Engineer: The target is an anti-sigma factor antagonist from Pseudonocardia.

Target sequence: MSSETPTGVGGDQGPDVGEVVRFEVTEHGDGAVVVGVHGEIDTMTAPVLSERLAERIGSASLLVVDLTRVTFLGSAGLAALVEGKEKAENAGSRLRLVCGSHAVTRALEATNLMSLFDVADGVPEALRTA

Starting nanobody sequence: QVQLQESGGGLVQAGGSLRLSCAASGRILSIFYMGWYRQAPGKEREFVATIASWGSTLYADSVKGRFTISRDNAKNTVYLQMNSLKPEDTAVYYCAALNELVMDVEELKSGYYAYWGQGTQVTVSS

Here is the predicted structure of the unmutated complex.
């Protein structure tokens, strides 16, 4: 007797991408959303970051991108963040970063991007509104 | 795909000023950097200045304090305001553009740009 084995086919990303980057989305009150990012953001994974940000930009009044657990942030990831900030502003949303790792801080400093972004020291600070 | 057109060159006396412009056209996506290079007769092309789409600037030491780079992102146009011009500034000035973000902005000094203009002559007489 053989049993039918379901094969994972469809929209799921391959195991290698899921092992390289992971996203945790937490909705907060007052239209704030935190997108937690884990792992490496490079040419292969930056499109996933862009998609996750785009899903929230039109509906969130505040989008917090928590990069604390990012271990690598390459130029494709930085480009995704710059374009995400522009799209958020055009849609009337605010975008804030929580950097929290040397990889992210070094990347932002090396490209002179730190002053472009609204950077908070942690998620609690990022969620505070004036 | 991207075409760059410089303008604003000419003949000027030492101590004078010129303003160069360079407009990008064609299939323009995100142009992260625009910059200026120059080449005097018999010399290697040298970096002058670059500006990122977010406003960060980088200048060659020889022009710092005298030249100002700026850009209008809506028009994909970069400008170079050249003040206190010296005969040593005489060169063909080339516009350059890059549609990729680089991790080390010092790499831009080496001319690592995807698109180049045809150049505009600046001549500074004594």
């Amino acid at each position: 007797m053989s049993s039918e084995t379901p094969t994972g086919v469809g929209g799921d990303q391959g195991p290698d991408v899921g092992e390289v980057v992971r996203f945790e989305v937490t909705e907060h009150g007052d239209g704030a959303v935190v997108v937690g990012v884990h792992g490496e953001i490079d040419t292969m994974t930056a499109p996933v970051l862009s998609e996750r940000l785009a899903e929230r930009i039109g509906s969130a009044s505040l989008l917090v991108v928590d990069l604390t657990r990012v271990t690598f942030l390459g130029s494709a990831g930085l480009a995704a963040l710059v374009e995400g900030k522009e799209k958020a502003e055009n849609a009337g949303s605010r975008l804030r970063l929580v950097c929290g790792s040397h990889a992210v801080t070094r990347a932002l400093e090396a490209t002179n991007l730190m002053s472009l972004f609204d950077v908070a020291d942690g998620v609690p600070e990022a969620l505070r509104t004036a | 795909q991207v075409q760059l057109q410089e303008s604003g060159g000419g003949l000027v006396q030492a101590g004078g000023s010129l303003r160069l412009s360079c407009a990008a056209s064609g299939r323009i996506l995100s142009i992260f950097y625009m910059g200026w290079y120059r080449q005097a007769p018999g010399k290697e092309r040298e970096f002058v200045a670059t500006i990122a789409s977010w406003g960060s600037t980088l200048y060659a030491d020889s022009v710092k304090g005298r030249f100002t780079i700026s850009r209008d992102n809506a028009k994909n146009t970069v400008y170079l305001q050249m003040n206190s011009l010296k005969p040593e500034d005489t060169a063909v000035y080339y516009c350059a553009a890059l549609n990729e973000l680089v991790m080390d902005v010092e790499e831009l000094k080496s001319g690592y740009y995807a698109y180049w203009g045809q150049g505009t002559q600046v001549t500074v007489s004594s």

Analyst: Every structure and binding effect discussed here is computed, not measured.

Engineer: Numbering each chain sequentially, which better describes the nanobody variant V102T+M103V: a stronger predicted binder than the start, or a weaker one?

Analyst: A far weaker one, so the start remains the current lead. In the binder's CDR3 loop, M103 lies against target G74, S75, L78 and A107, while V102 only grazes target T111. The variant has no reliable bound model. Valine is shorter than methionine and branches near the backbone, so it may not reach the same surface, but the polar threonine at 102 could share the blame.

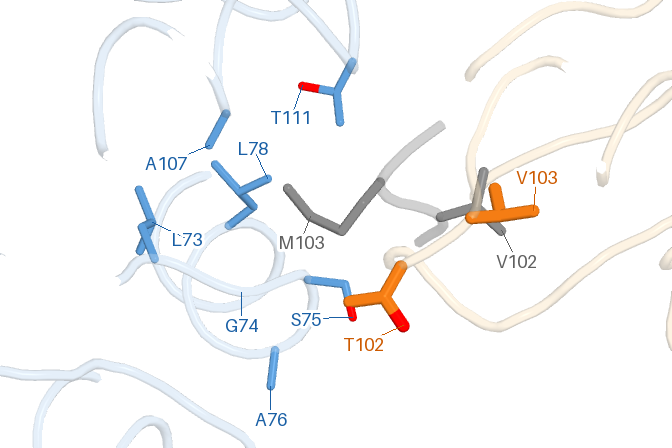
V102T+M103V laid onto the earlier design's pose, with old side chains gray, new ones orange, and target residues including G74, S75, L78, A107 and T111 blue. Only one of the repeated predictions is pictured each time, with dashes for its possible hydrogen bonds; the text goes by what most predictions agree on, which may be fewer bonds.

Engineer: Quick sanity check on L101F: predicted gain, loss, or wash?

Analyst: A large loss. Binder L101, also in CDR3, rests against S75 and L78 on a target helix, and its backbone hydrogen-bonds to S75. With phenylalanine, the binder cannot be placed with confidence. Both side chains are hydrophobic, so the likely trouble is shape: a broad, rigid ring may not fit where leucine does.

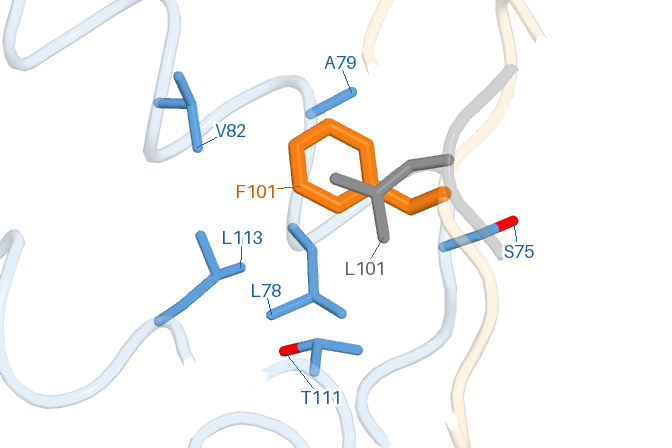
L101F near target S75, L78, A79, V82, T111 and L113.

Engineer: Does F32V weaken or strengthen predicted binding to the target?

Analyst: It weakens it greatly. Binder F32, in CDR1, covers target A79, and the valine variant yields no trustworthy complex. Alanine's small side chain leaves room for a ring to lie against the helix. Valine keeps the hydrophobic character but probably lacks the reach and surface area.

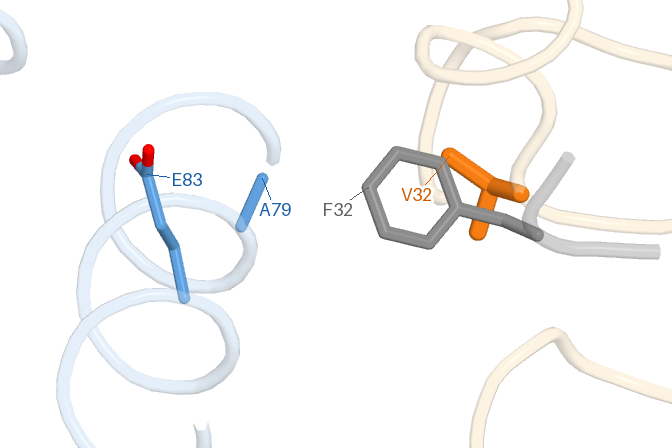
F32V beside target A79 and E83.

Engineer: Is L101N expected to be a stronger binder than the current lead, or a weaker one?

Analyst: A much weaker one. Leucine's packing against target S75 and L78 gives way to an uncertain placement of the binder. Asparagine is roughly leucine's size, but its amide is costly to bury without hydrogen-bond partners. Taken with phenylalanine, this suggests that position 101 needs both nonpolar chemistry and a suitable shape.

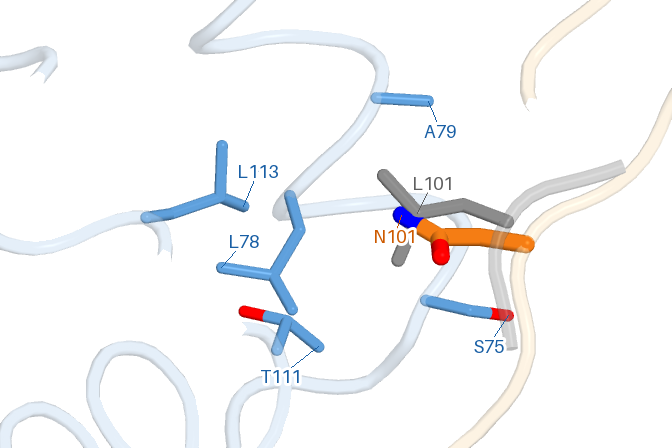
L101N laid onto the earlier design's pose, near target S75, L78, A79, T111 and L113.

Engineer: What is the prediction for S56Y+T57P: gain, loss, or wash?

Analyst: Gain, and this variant becomes the current lead. In CDR2, binder S56 hydrogen-bonds to N112 in a target loop, whereas Y56 packs against that residue. Binder position 57 makes no lasting target contact as either threonine or proline. The ring may offer more useful surface than serine's bond is worth, and proline may stiffen the loop, but this pair alone cannot divide the credit.

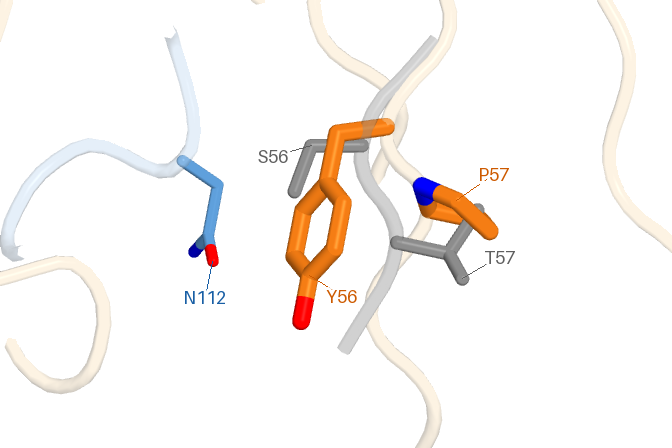
S56Y+T57P with target N112.

Engineer: On that background, does V105L weaken or strengthen modelled binding?

Analyst: It strengthens it, so L105 joins Y56 and P57 in the current lead. This CDR3 position touches target T111 before and after, while binder M103 loses its contact with target G74. Leucine's extra length might fit more snugly against the threonine, though the contacts themselves do not explain the improvement.

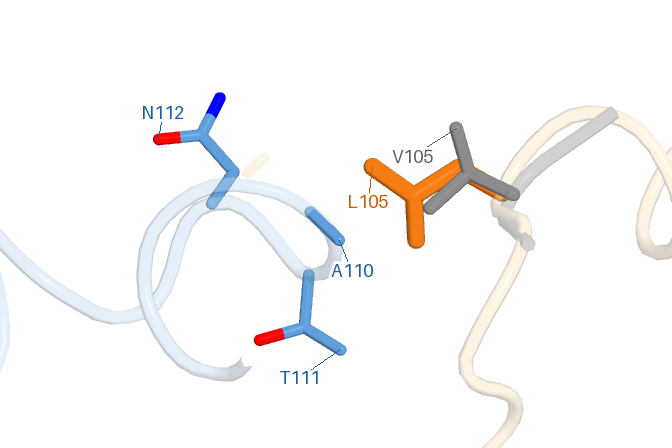
V105L beside target A110, T111 and N112.

Engineer: Which better describes F32M+L101I in the predictions: stronger than the current lead, or weaker?

Analyst: Weaker, so the pair is not kept. In the current lead, binder F32 spans target A79, V82 and E83, but M32 reaches only A79. The hydrogen bond from binder S30 to target E83 also disappears. Binder I101 keeps leucine's contacts with target S75, L78 and A79 and adds T111. The shrinking CDR1 footprint makes methionine the likelier cause, although the two changes are not separated here.

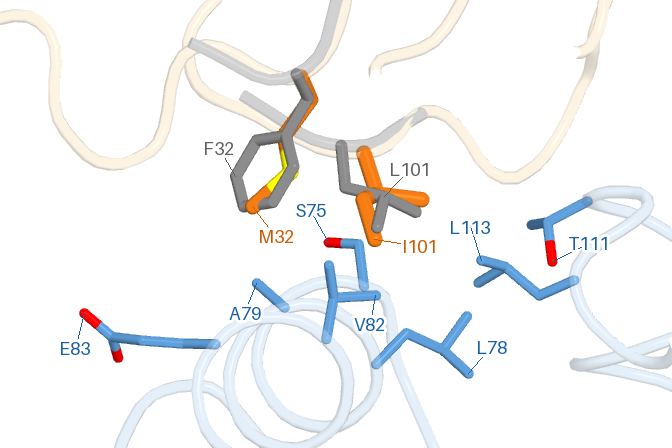
F32M+L101I with target residues including S75, L78, A79, V82, E83 and T111.

Engineer: Quick check on E107L in the binder: computed gain, loss, or wash?

Analyst: A wash, and the current lead keeps its glutamate. Neither side chain at this CDR3 position holds a steady contact with the target, which probably explains why removing the charge matters so little. The contact between binder L105 and target T111 also drops out, with no evident cost.

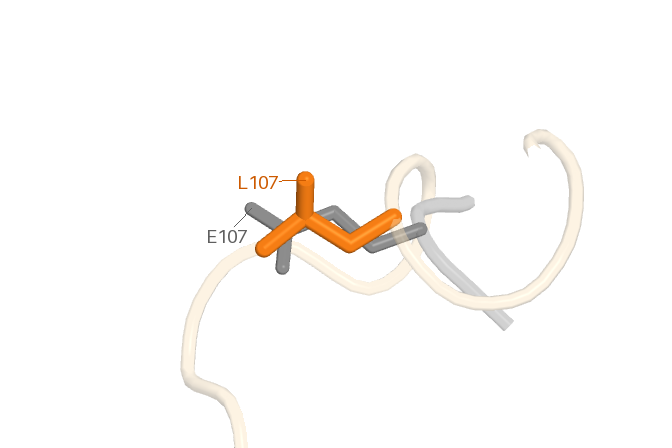
E107L in the binder, with no target residue close enough to be drawn.

Engineer: Is M103Q+L105T expected to weaken or strengthen binding?

Analyst: To weaken it severely. Binder M103 sits against target S75, L78, A107 and T111, with binder L105 also leaning on T111. The variant has no dependable bound arrangement. Glutamine has about methionine's length but ends in a polar amide, and threonine is smaller and more polar than leucine. Together they plausibly spoil a largely nonpolar contact, though their separate effects are unknown.

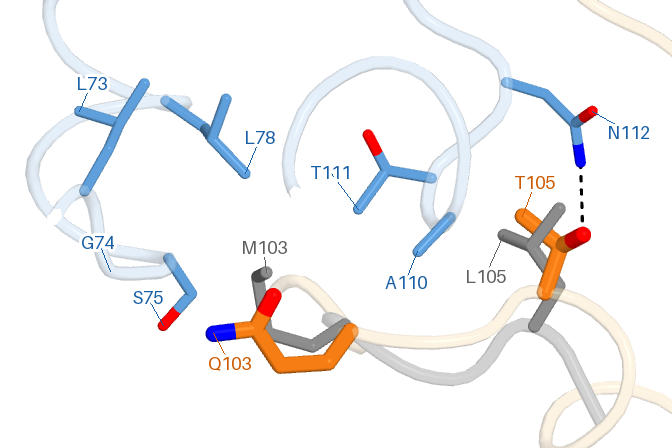
M103Q+L105T near target residues including S75, L78, A110 and T111.

Engineer: Does S30K+Y56V come out as a stronger predicted binder than the current lead, or a weaker one?

Analyst: A weaker one. In CDR1, binder S30 hydrogen-bonds to target E83. K30 instead forms a salt bridge with target E86, and binder F32 loses touch with E83. Meanwhile, binder V56 scarcely reaches target N112, where tyrosine packs. Either change could be responsible. Salt bridges exposed to water often contribute little, so this one may not repay the lost contacts.

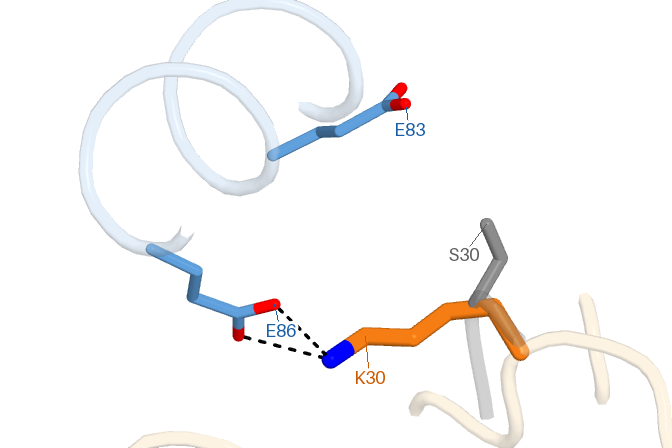
S30K with target E83 and E86.

Engineer: And Y56N alone: predicted gain, loss, or wash?

Analyst: Loss, so tyrosine stays. Binder N56 still lies against target N112, while binder L105 loses contact with target T111. That contact also vanishes harmlessly with E107L, so it is a poor explanation by itself. More likely the small amide offers less packing surface than the ring. Because P57 is unchanged, this comparison supports a role for tyrosine itself.

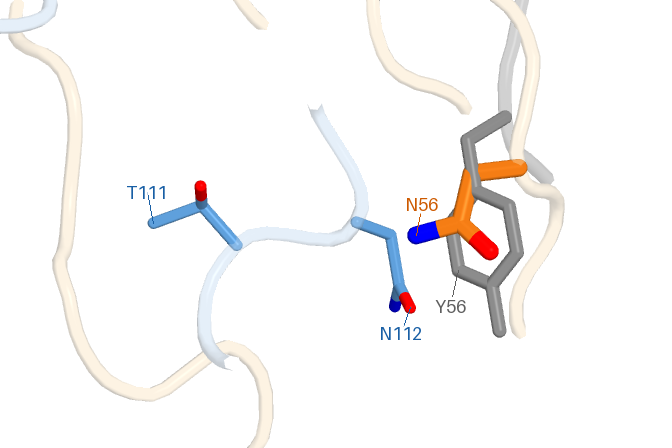
Y56N beside target T111 and N112.

Engineer: Does W54T weaken or strengthen computed binding?

Analyst: It weakens it sharply. Binder W54, in CDR2, hydrogen-bonds to the backbone of target N112 and nestles against target L113 and L116. With threonine, no convincing complex emerges. Tryptophan combines a broad hydrophobic face with a hydrogen-bond donor. Threonine can also donate a bond, but is probably too short to reach the backbone and cover the leucines.

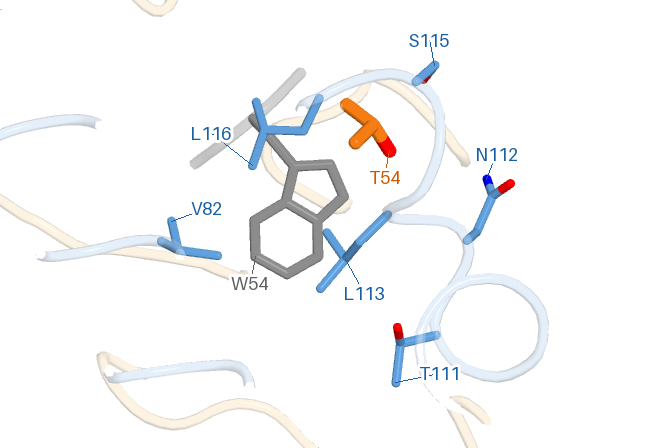
W54T near target residues including N112, L113 and L116.

Engineer: Which better describes M103A+L105V: a stronger predicted binder than the current lead, or a weaker one?

Analyst: A far weaker one. In the current lead, binder M103 meets target S75, L78, A107 and T111, and binder L105 meets T111, but the variant's placement is too uncertain to read. Here the changes can be separated. L105V simply restores the earlier S56Y+T57P lead, which does form a modelled complex, so the collapse points to M103A. A lone methyl group presumably leaves most of methionine's space empty.

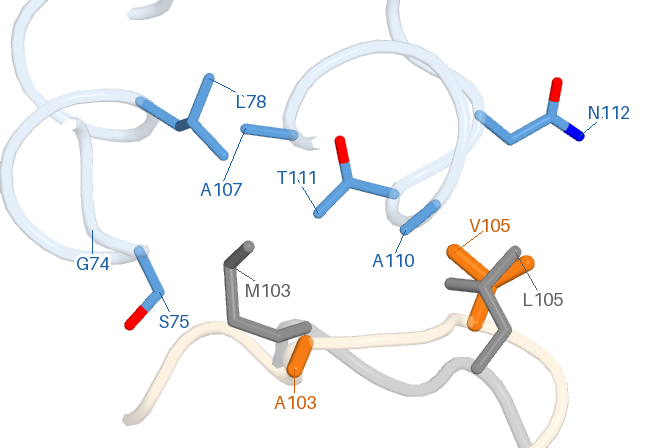
M103A+L105V with target residues including S75, L78, A107 and T111.

Engineer: Quick sanity check on L101I by itself: modelled gain, loss, or wash?

Analyst: Gain, and it is carried into the current lead. Binder L101 touches target S75, L78 and A79, whereas I101 touches only L78 and A79, so added contacts are not the reason. Isoleucine has the same size and nonpolar character, and its different branching may fit better or steady CDR3. Since it helps on the same background where F32M+L101I hurts, that earlier loss points to F32M.

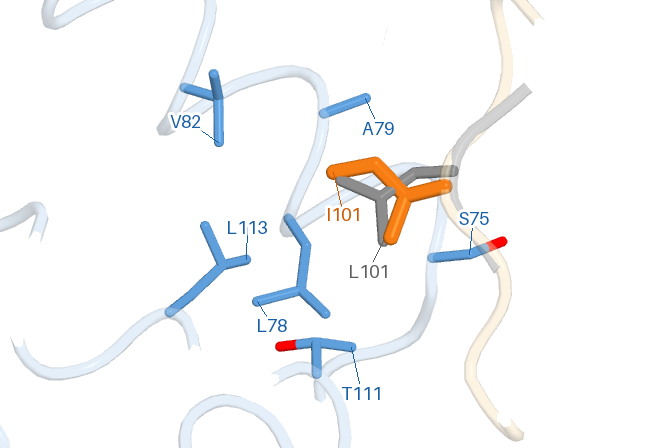
L101I near target S75, L78, A79, V82, T111 and L113.

Engineer: Does W54L weaken or strengthen predicted binding?

Analyst: It weakens it greatly, and tryptophan stays. Binder W54 still bonds to the target's N112 backbone and covers L113 and L116, while the leucine variant cannot be positioned reliably. Leucine is hydrophobic, but has neither the flat ring nor a side-chain donor. Together with threonine, it suggests that neither a small polar group nor hydrophobicity alone is enough here.

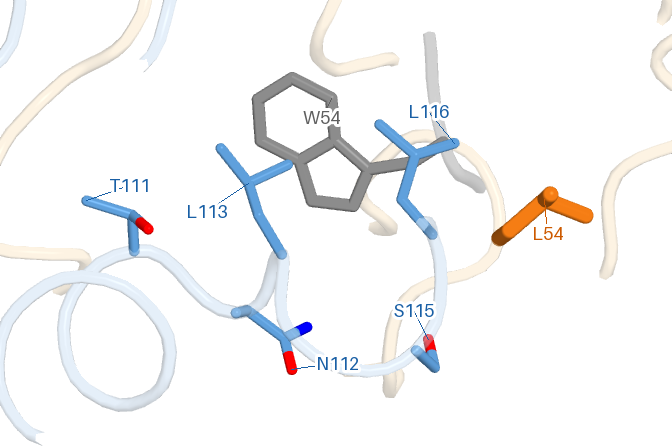
W54L beside target T111, N112, L113, S115 and L116.

Engineer: Which design comes out best overall?

Analyst: The one carrying S56Y+T57P+L101I+V105L. It is predicted to bind far better than the start, with moderate confidence in its modelled interface.

Its sequence: QVQLQESGGGLVQAGGSLRLSCAASGRILSIFYMGWYRQAPGKEREFVATIASWGYPLYADSVKGRFTISRDNAKNTVYLQMNSLKPEDTAVYYCAALNEIVMDLEELKSGYYAYWGQGTQVTVSS

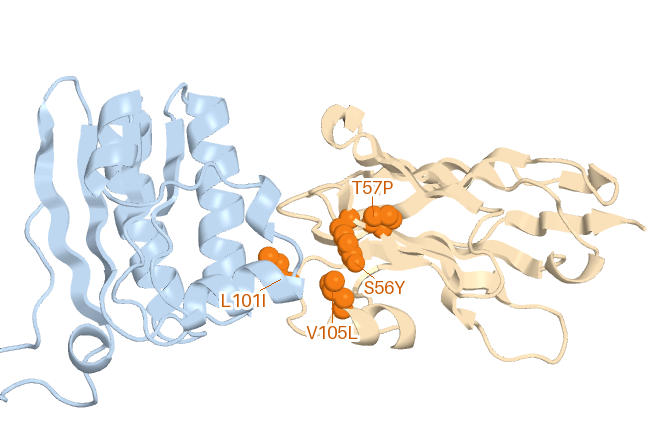
The whole final complex, with the target pale blue, the binder pale orange, and side chains that differ from the start as orange spheres.

Engineer: What does this target want from a binder?

Analyst: The predictions favor well-fitted nonpolar side chains over the target's helical surface, supported by a few hydrogen bonds. In CDR3, that means isoleucine at 101 against target L78 and A79, a long, flexible methionine at 103 across target S75, L78, A107 and T111, and leucine in preference to valine at 105, beside T111.

In the other loops they favor aromatic rings. Binder F32 covers target A79, V82 and E83, with binder S30 bonding to E83. Binder W54 covers target L113 and L116 and bonds to the N112 backbone, while binder Y56 rests against N112. Proline at 57 accompanies that tyrosine, but its own value is untested.

They disfavor replacing the rings at binder positions 32, 54 and 56 with smaller side chains, cutting back methionine at 103, or putting a bulky ring or polar amide at 101. Making 103 and 105 polar together also fares badly, and a leucine at binder 107, away from the target, brings no predicted benefit.